Our target was ClpS from Clostridiaceae, an adapter protein of the ATP-dependent Clp protease. Its site had two parts: an extended strand near the N-terminus, and a helical face mixing hydrophobic and polar side chains.

The target sequence was: MTQKTVLKQKPQLKIKPPSMYKVIIHNDDYTTMEFVVEVLIKIFEKSAVEATKIMYDVHRRGIGVAGVYVYDIAATKIMQAVKMAESSGFPLKFSMEEE

The starting design, an 83-residue minibinder, was: GTMKVKISDENGVKLSAILEKNKDGLYYFLVTDSDGETFALIFERKDDNSYILWSPTIYEIYKKQLTDEILDKFMDAIEEFEQ

Backbone model:
């Protein structure tokens, strides 16, 4: 009998409990203030007042907090925002850090 | 390094994804479903042939599509990526 089938054991899946992450939006010299506000409203569900305040934080301080979410929601929102920025031709960058 | 993946089942689930490994060693799938919805499905691969899903909220939202069969196919894609 040949041992030609060393069976790969089926991976076992475990679900990690959620933790909260702060999403950071970063300033750059090319993305317009109007687009930053648009992303904050559409993706991060901010009011116009909140989005404008965060946009000024980004402009003046180099970073702003777009929101706080469990990890996979933060990652999804970053992915959506990056795709929106790329589609508009902007190099807007995001990061996240555990709170 | 990225890998394009198409994952489906006989029940009509059709997903496309781009797999990449980030600098922390986690496996990110940037998934697009048949309705055009996008989401991040994120795995950690362990030494004991198990995986940790770092997307529990996404899992609950999309659990009708993210069956055990479908998740197994995502994990198989990670194994292929690493060979």
């Amino acid at each position: 009998m040949t041992q030609k089938t060393v069976l790969k054991q089926k991976p076992q899946l475990k679900i990690k409990p959620p933790s909260m992450y702060k999403v950071i939006i970063h300033n750059d010299d090319y993305t317009t203030m109007e687009f930053v506000v648009e992303v904050l409203i559409k993706i991060f569900e901010k009011s116009a007042v909140e989005a404008t305040k965060i946009m000024y934080d980004v402009h003046r301080r180099g970073i702003g907090v777009a929101g706080v979410y469990v990890y996979d929601i933060a990652a999804t929102k970053i992915m959506q925002a990056v795709k929106m920025a790329e589609s508009s031709g902007f190099p807007l960058k995001f990061s996240m850090e555990e709170e | 390094g990225t890998m394009k993946v198409k994952i489906s089942d006989e029940n009509g689930v059709k997903l496309s994804a781009i797999l990449e490994k980030n600098k922390d060693g986690l496996y990110y799938f940037l998934v697009t479903d048949s309705d055009g919805e996008t989401f991040a499905l994120i795995f950690e691969r362990k030494d004991d042939n198990s995986y940790i899903l770092w997307s529990p909220t996404i899992y609950e939202i999309y659990k009708k599509q993210l069956t055990d069969e479908i998740l197994d196919k995502f994990m198989d894609a990670i194994e292929e990526f690493e060979q």

Every structure and every effect on binding here came from computation, not from experiment.

We began with L26K/Y28K, in the binder's third strand, and this pair was predicted to be about neutral for binding. Position 26 only grazed target Y71, before and after. K28 gave up the tyrosine's hydrogen bond to Y71, and a salt bridge from binder D76 to target K8 also disappeared. Apparently neither was essential, and the starting design stayed.

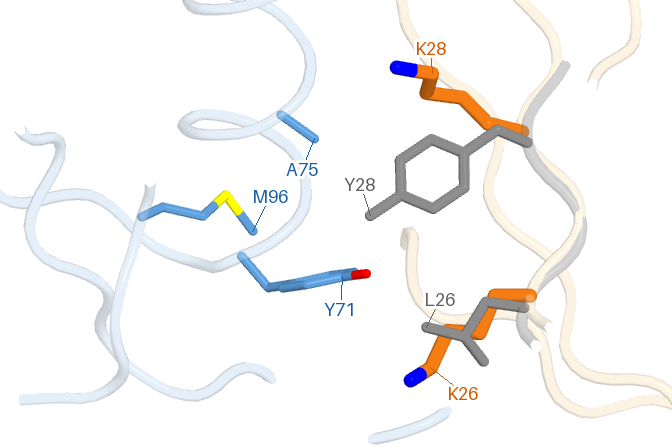
Y28K and L26K beside target Y71, A75 and M96, with old side chains gray, new ones orange and target residues blue. These views use one predicted model apiece and draw its polar contacts as dashes; the text goes by what most predictions agree on, which may be fewer bonds.

What I58R did to predicted binding was weaken it greatly. In the binder's first helix, I58 had rested against target D72 and I73, with a backbone hydrogen bond to D72. Arginine might seem a natural partner for aspartate, but the variant could not be placed reliably, suggesting that this spot suited a compact hydrophobic group.

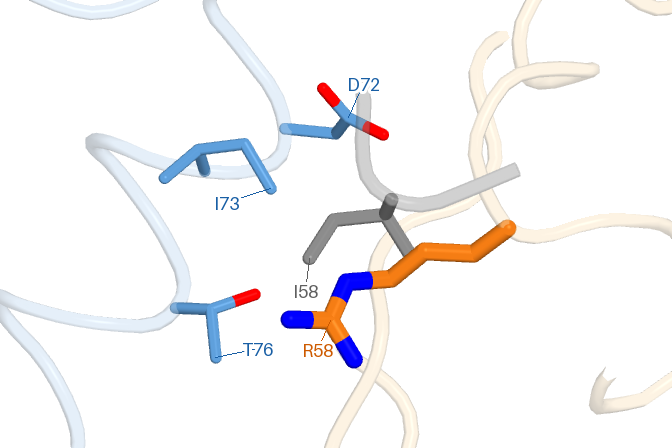
I58R with target D72, I73 and T76.

There was reason to expect weaker binding from A40T/I42T, in the fourth strand. Binder A40 had touched target A75 and made a backbone hydrogen bond to T76, while binder I42 leaned on target Y71. Added polarity may have disturbed this packing, but the modelled complex was uncertain, and neither threonine could be blamed alone.

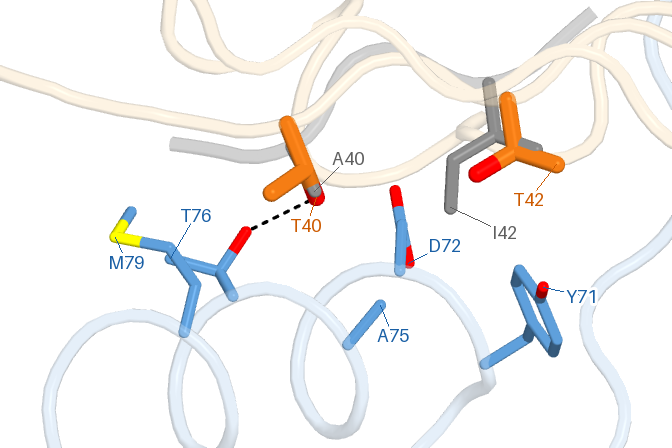
A40T and I42T facing target Y71, A75 and T76.

The binder bearing P56N fell far below the best design so far in the predictions, with no dependable bound arrangement. Binder P56 had only brushed target K16 and D72, so its contacts explained little. Proline restricts the backbone, and perhaps it held the start of the first helix in shape.

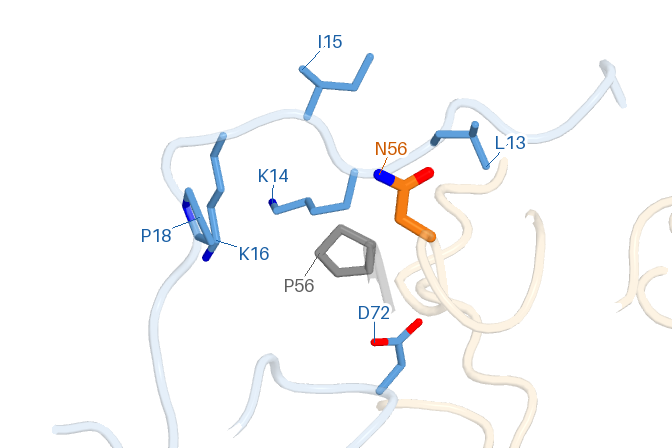
P56N near target I15, K16 and D72.

Applied to the starting binder, L30E/I52L/L53F/D72E was predicted to benefit binding. In the third strand, E30 kept the contact with target M79 and added a salt bridge to K83. In the fifth, L52 and F53 still lay against target K14 and L13, respectively, although position 53 lost its backbone hydrogen bond. Binder E72, in the second helix, reached target K10, while the bridge to target K8 was lost. The new charge pair plausibly helped, but the four replacements came together, and all were carried forward.

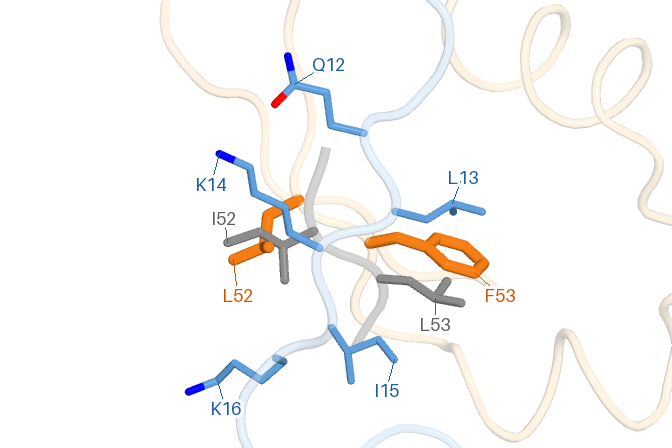
L53F and I52L along target L13, K14 and I15.

What Y28W/A40V did was strengthen modelled binding. Binder W28 preserved the hydrogen bond and packing with target Y71, and its larger ring also reached A75. Binder V40 covered target A75, T76 and M79, where alanine had packed only against A75. Fuller coverage of the helix seemed to outweigh a lost contact between binder T38 and target K83, and this became the best design so far.

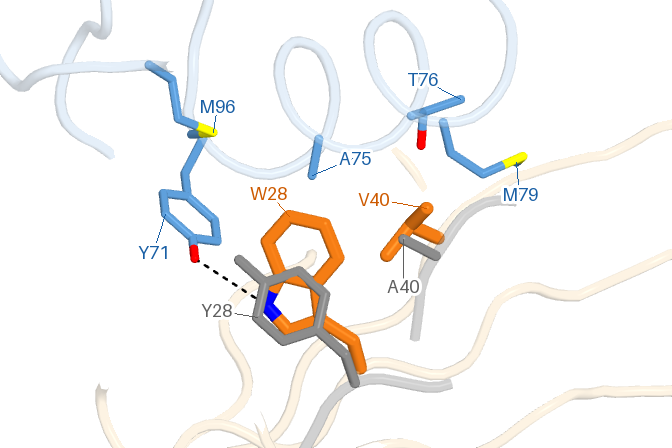
A40V and Y28W against target Y71, A75, T76 and M79.

We had reason to expect much weaker binding from T38N/F53E. Binder T38, in the fourth strand, had contacted target M79 and Q80. Binder F53 had covered target L13 and I15 while its backbone paired with K14 and K16. No convincing complex emerged. A charge against two hydrophobic side chains was a likely cost, though the asparagine may have contributed.

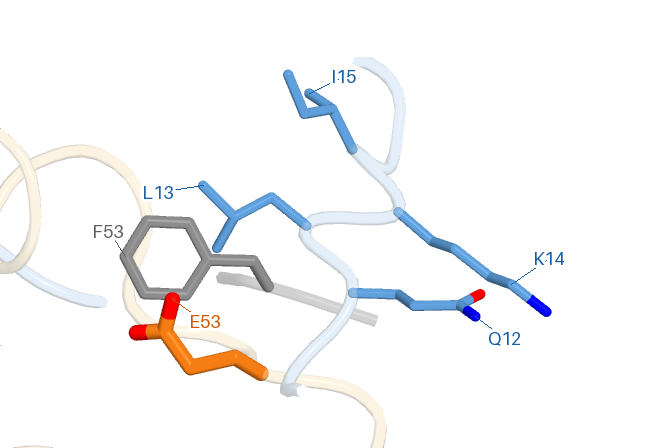
F53E beside target L13, K14 and I15.

The variant carrying V40L/E72D was computed to underperform the best design so far. Binder L40 touched the same residues as valine, and binder D72 kept a salt bridge that E72 had by then formed with target K10. However, binder L26 and W28 both lost hold of target Y71. Possibly the longer leucine nudged the neighboring strand away from the helix.

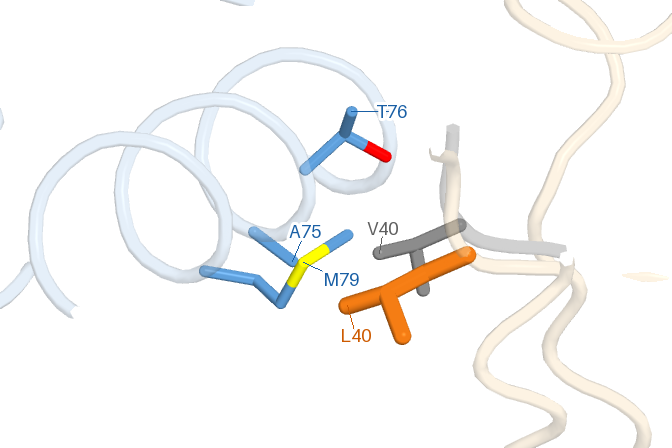
V40L with target A75, T76 and M79.

On its own, L52A was predicted to be detrimental to binding. The leucine had stretched across target K14, I15 and K16, whereas alanine scarcely reached K14. Lysines offer long hydrocarbon stems for packing, and a methyl group was probably too short to use them. Binder L26 and W28 again lost their contacts with target Y71.

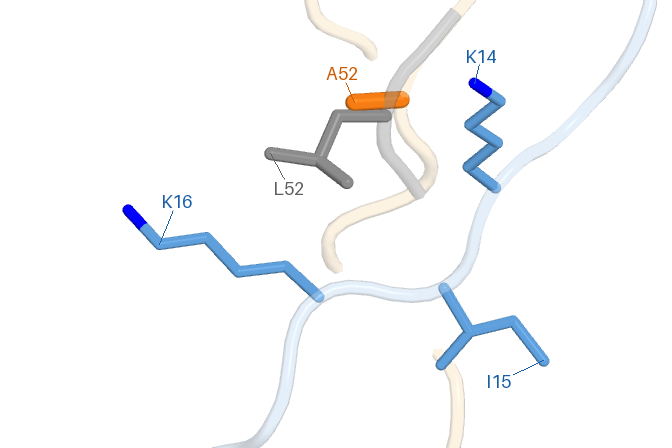
L52A alongside target K14, I15 and K16.

What L26K alone did to predicted binding was leave it about as it was. The lysine made only glancing contact with target Y71, where leucine had packed, and binder W28 and I42 lost contacts too. Since similar losses at Y71 had accompanied poorer outcomes, they were evidently not a sufficient explanation for those. L26 was retained.

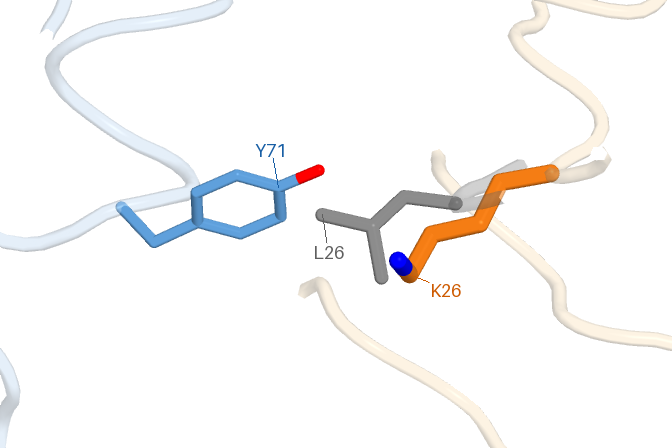
L26K next to target Y71.

There was reason to expect that I42T made binding stronger. Binder T42 still touched target Y71 but no longer pressed on D72, and a smaller, polar side chain may have been easier to accommodate beside that charge. Farther away, binder loop residue N49 gained a hydrogen bond to the backbone of target Q9 and packing with P11, while binder L26 and I58 lost some packing. T42 was carried forward. This cast suspicion on A40T in the earlier pair, although the surrounding design had since changed.

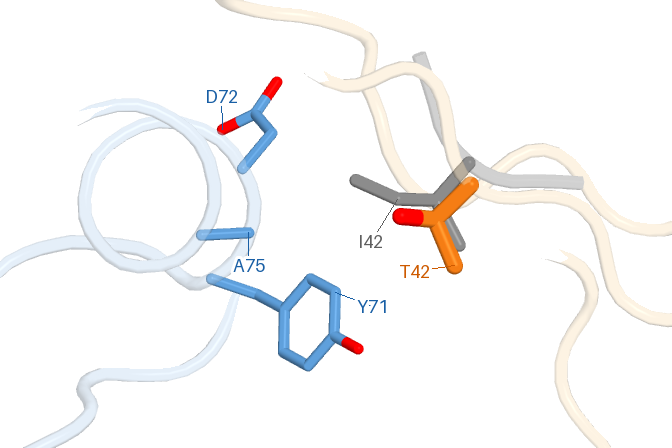
I42T with target Y71, D72 and A75.

The binder bearing V40A/F53L, which restored two starting residues, fared far worse in the calculation than the best design so far. L53 kept the same partners as phenylalanine. A40, however, gave up packing with target T76 and M79, and binder W28 lost its hydrogen bond to target Y71. That pointed toward position 40, without excluding a role for the aromatic ring.

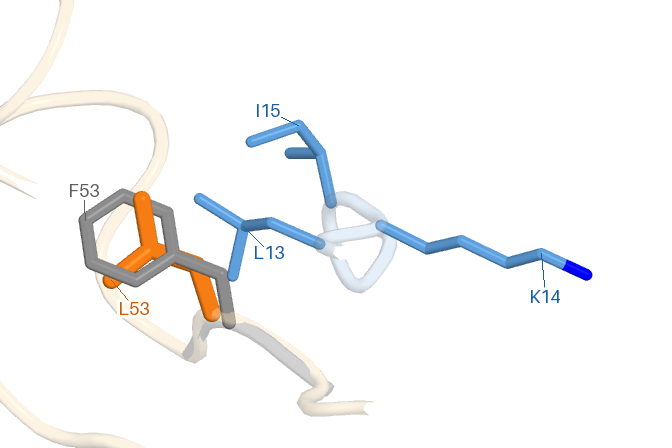
F53L against target L13, K14 and I15.

Applied together, F39L/T42D/N49E/L52I were predicted to be highly detrimental, and the binder's placement became uncertain. Binder F39 had hardly met the target, whereas T42 had touched target Y71, N49 had held Q9, P11 and Q12, and L52 had lain along K14 and K16. An aspartate near target D72 could have been repelled, but any of the four replacements might have mattered.

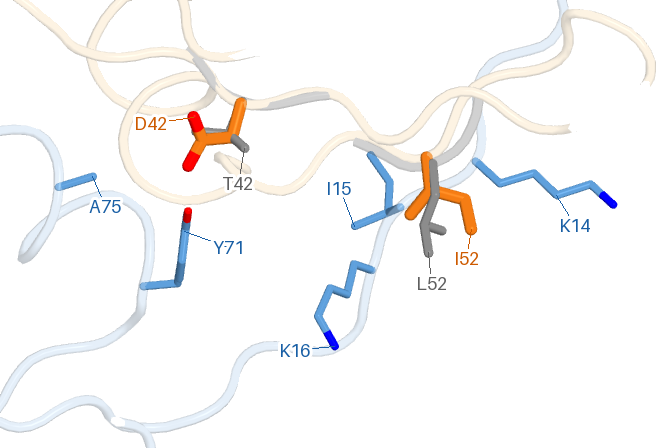
L52I and T42D, overlaid on the earlier design's pose, with target K14, K16 and Y71.

What Y51H/W54E/S55R/L71F did was sharply weaken predicted binding, leaving no trustworthy complex. Binder Y51 had packed against target P11 and paired with the backbone of Q12 and K14. In the following loop, W54 had touched target K16 and Y71, and S55 had touched D72. Binder L71, in the second helix, had met target L13. With both parts of the site affected, no single cause could be assigned.

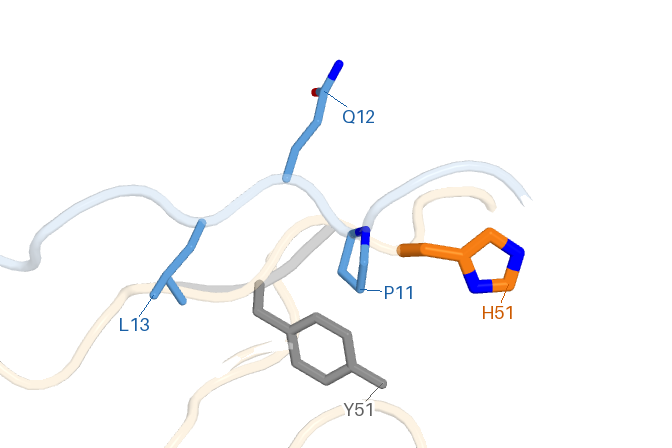
Y51H, superimposed on the earlier design's pose, with target P11, Q12 and L13.

There were grounds to expect far weaker binding from V40I/P56R. Binder I40 kept valine's partners, and R56 still touched target I15, even adding a backbone hydrogen bond to target D72. But binder T57 lost a hydrogen bond to that aspartate, binder I58 left target T76, and the bridge to target K8, present again in the best design so far, broke. As with P56N, removing proline may have unsettled the first helix, though extra bulk at position 40 remained a suspect.

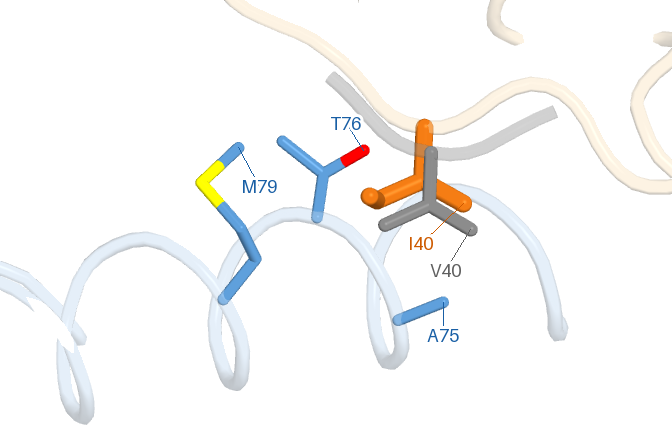
V40I facing target A75, T76 and M79.

The binder with L26F was predicted to trail the best design so far by a wide margin. Both side chains merely skimmed target Y71, so the local contacts did not explain it. Binder N49 lost its grip on target Q9, P11 and Q12. Given that flexible lysine had been tolerated earlier, the rigid ring perhaps shifted how the binder sat.

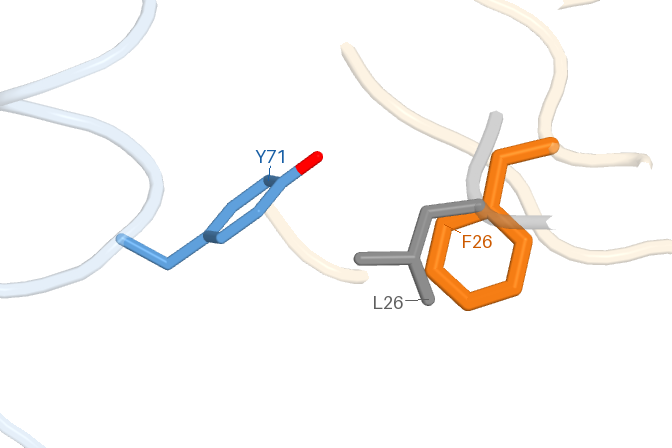
L26F near target Y71.

Applied to the fourth strand, F43W was predicted to harm binding. Tryptophan still met target L13, as phenylalanine had, but binder M75 lost its contact with L13, and binder N49 lost those with target Q9 and P11. The larger ring may have crowded the hydrophobic cluster around that leucine.

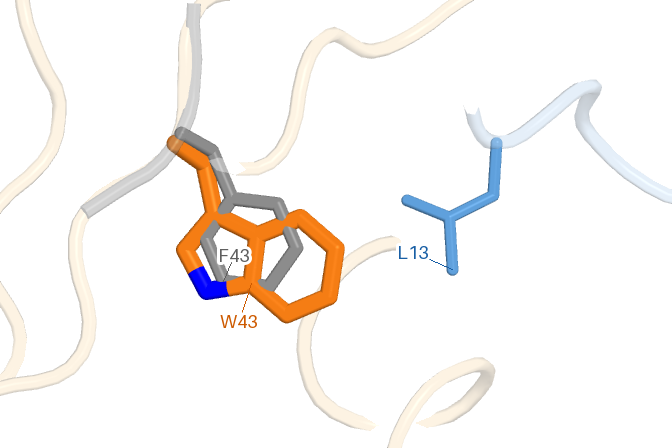
F43W beside target L13.

The best design overall was therefore the one reached with I42T. It carried Y28W/L30E/A40V/I42T/I52L/L53F/D72E, had a confidently modelled interface, and was predicted to bind far better than the start.

Its sequence was: GTMKVKISDENGVKLSAILEKNKDGLYWFEVTDSDGETFVLTFERKDDNSYLFWSPTIYEIYKKQLTDEILEKFMDAIEEFEQ

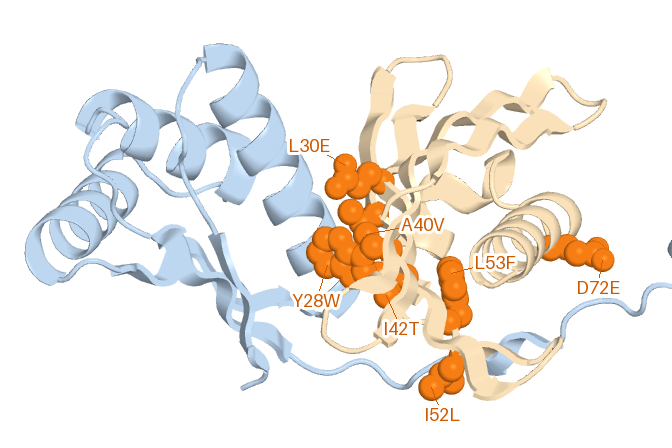
The whole final complex, with the target pale blue, the binder pale orange and side chains that differ from the start as orange spheres.

So what did this target want? Along its N-terminal strand, the predictions favored backbone pairing through binder N49, Y51 and F53, supported by hydrophobic side chains: leucine at 52 along target K14 and K16, and binder F43, F53, L71 and M75 around target L13.

On the helical face, they favored a design with tryptophan at binder position 28 and a small, polar threonine at 42 beside target Y71, valine at 40 against target A75, T76 and M79, and glutamate at 30 near target K83. Of these, only the threonine's benefit was isolated. At the start of the binder's first helix, they favored keeping the rigid P56, with hydrogen-bonding T57 and hydrophobic I58 engaging target D72.

The single replacements argued against arginine at binder position 58, losing proline at 56, trimming 52, and larger rings at 26 or 43. Less directly, the combined ones argued against a negative charge at 42 or 53, and against anything smaller or larger than valine at 40.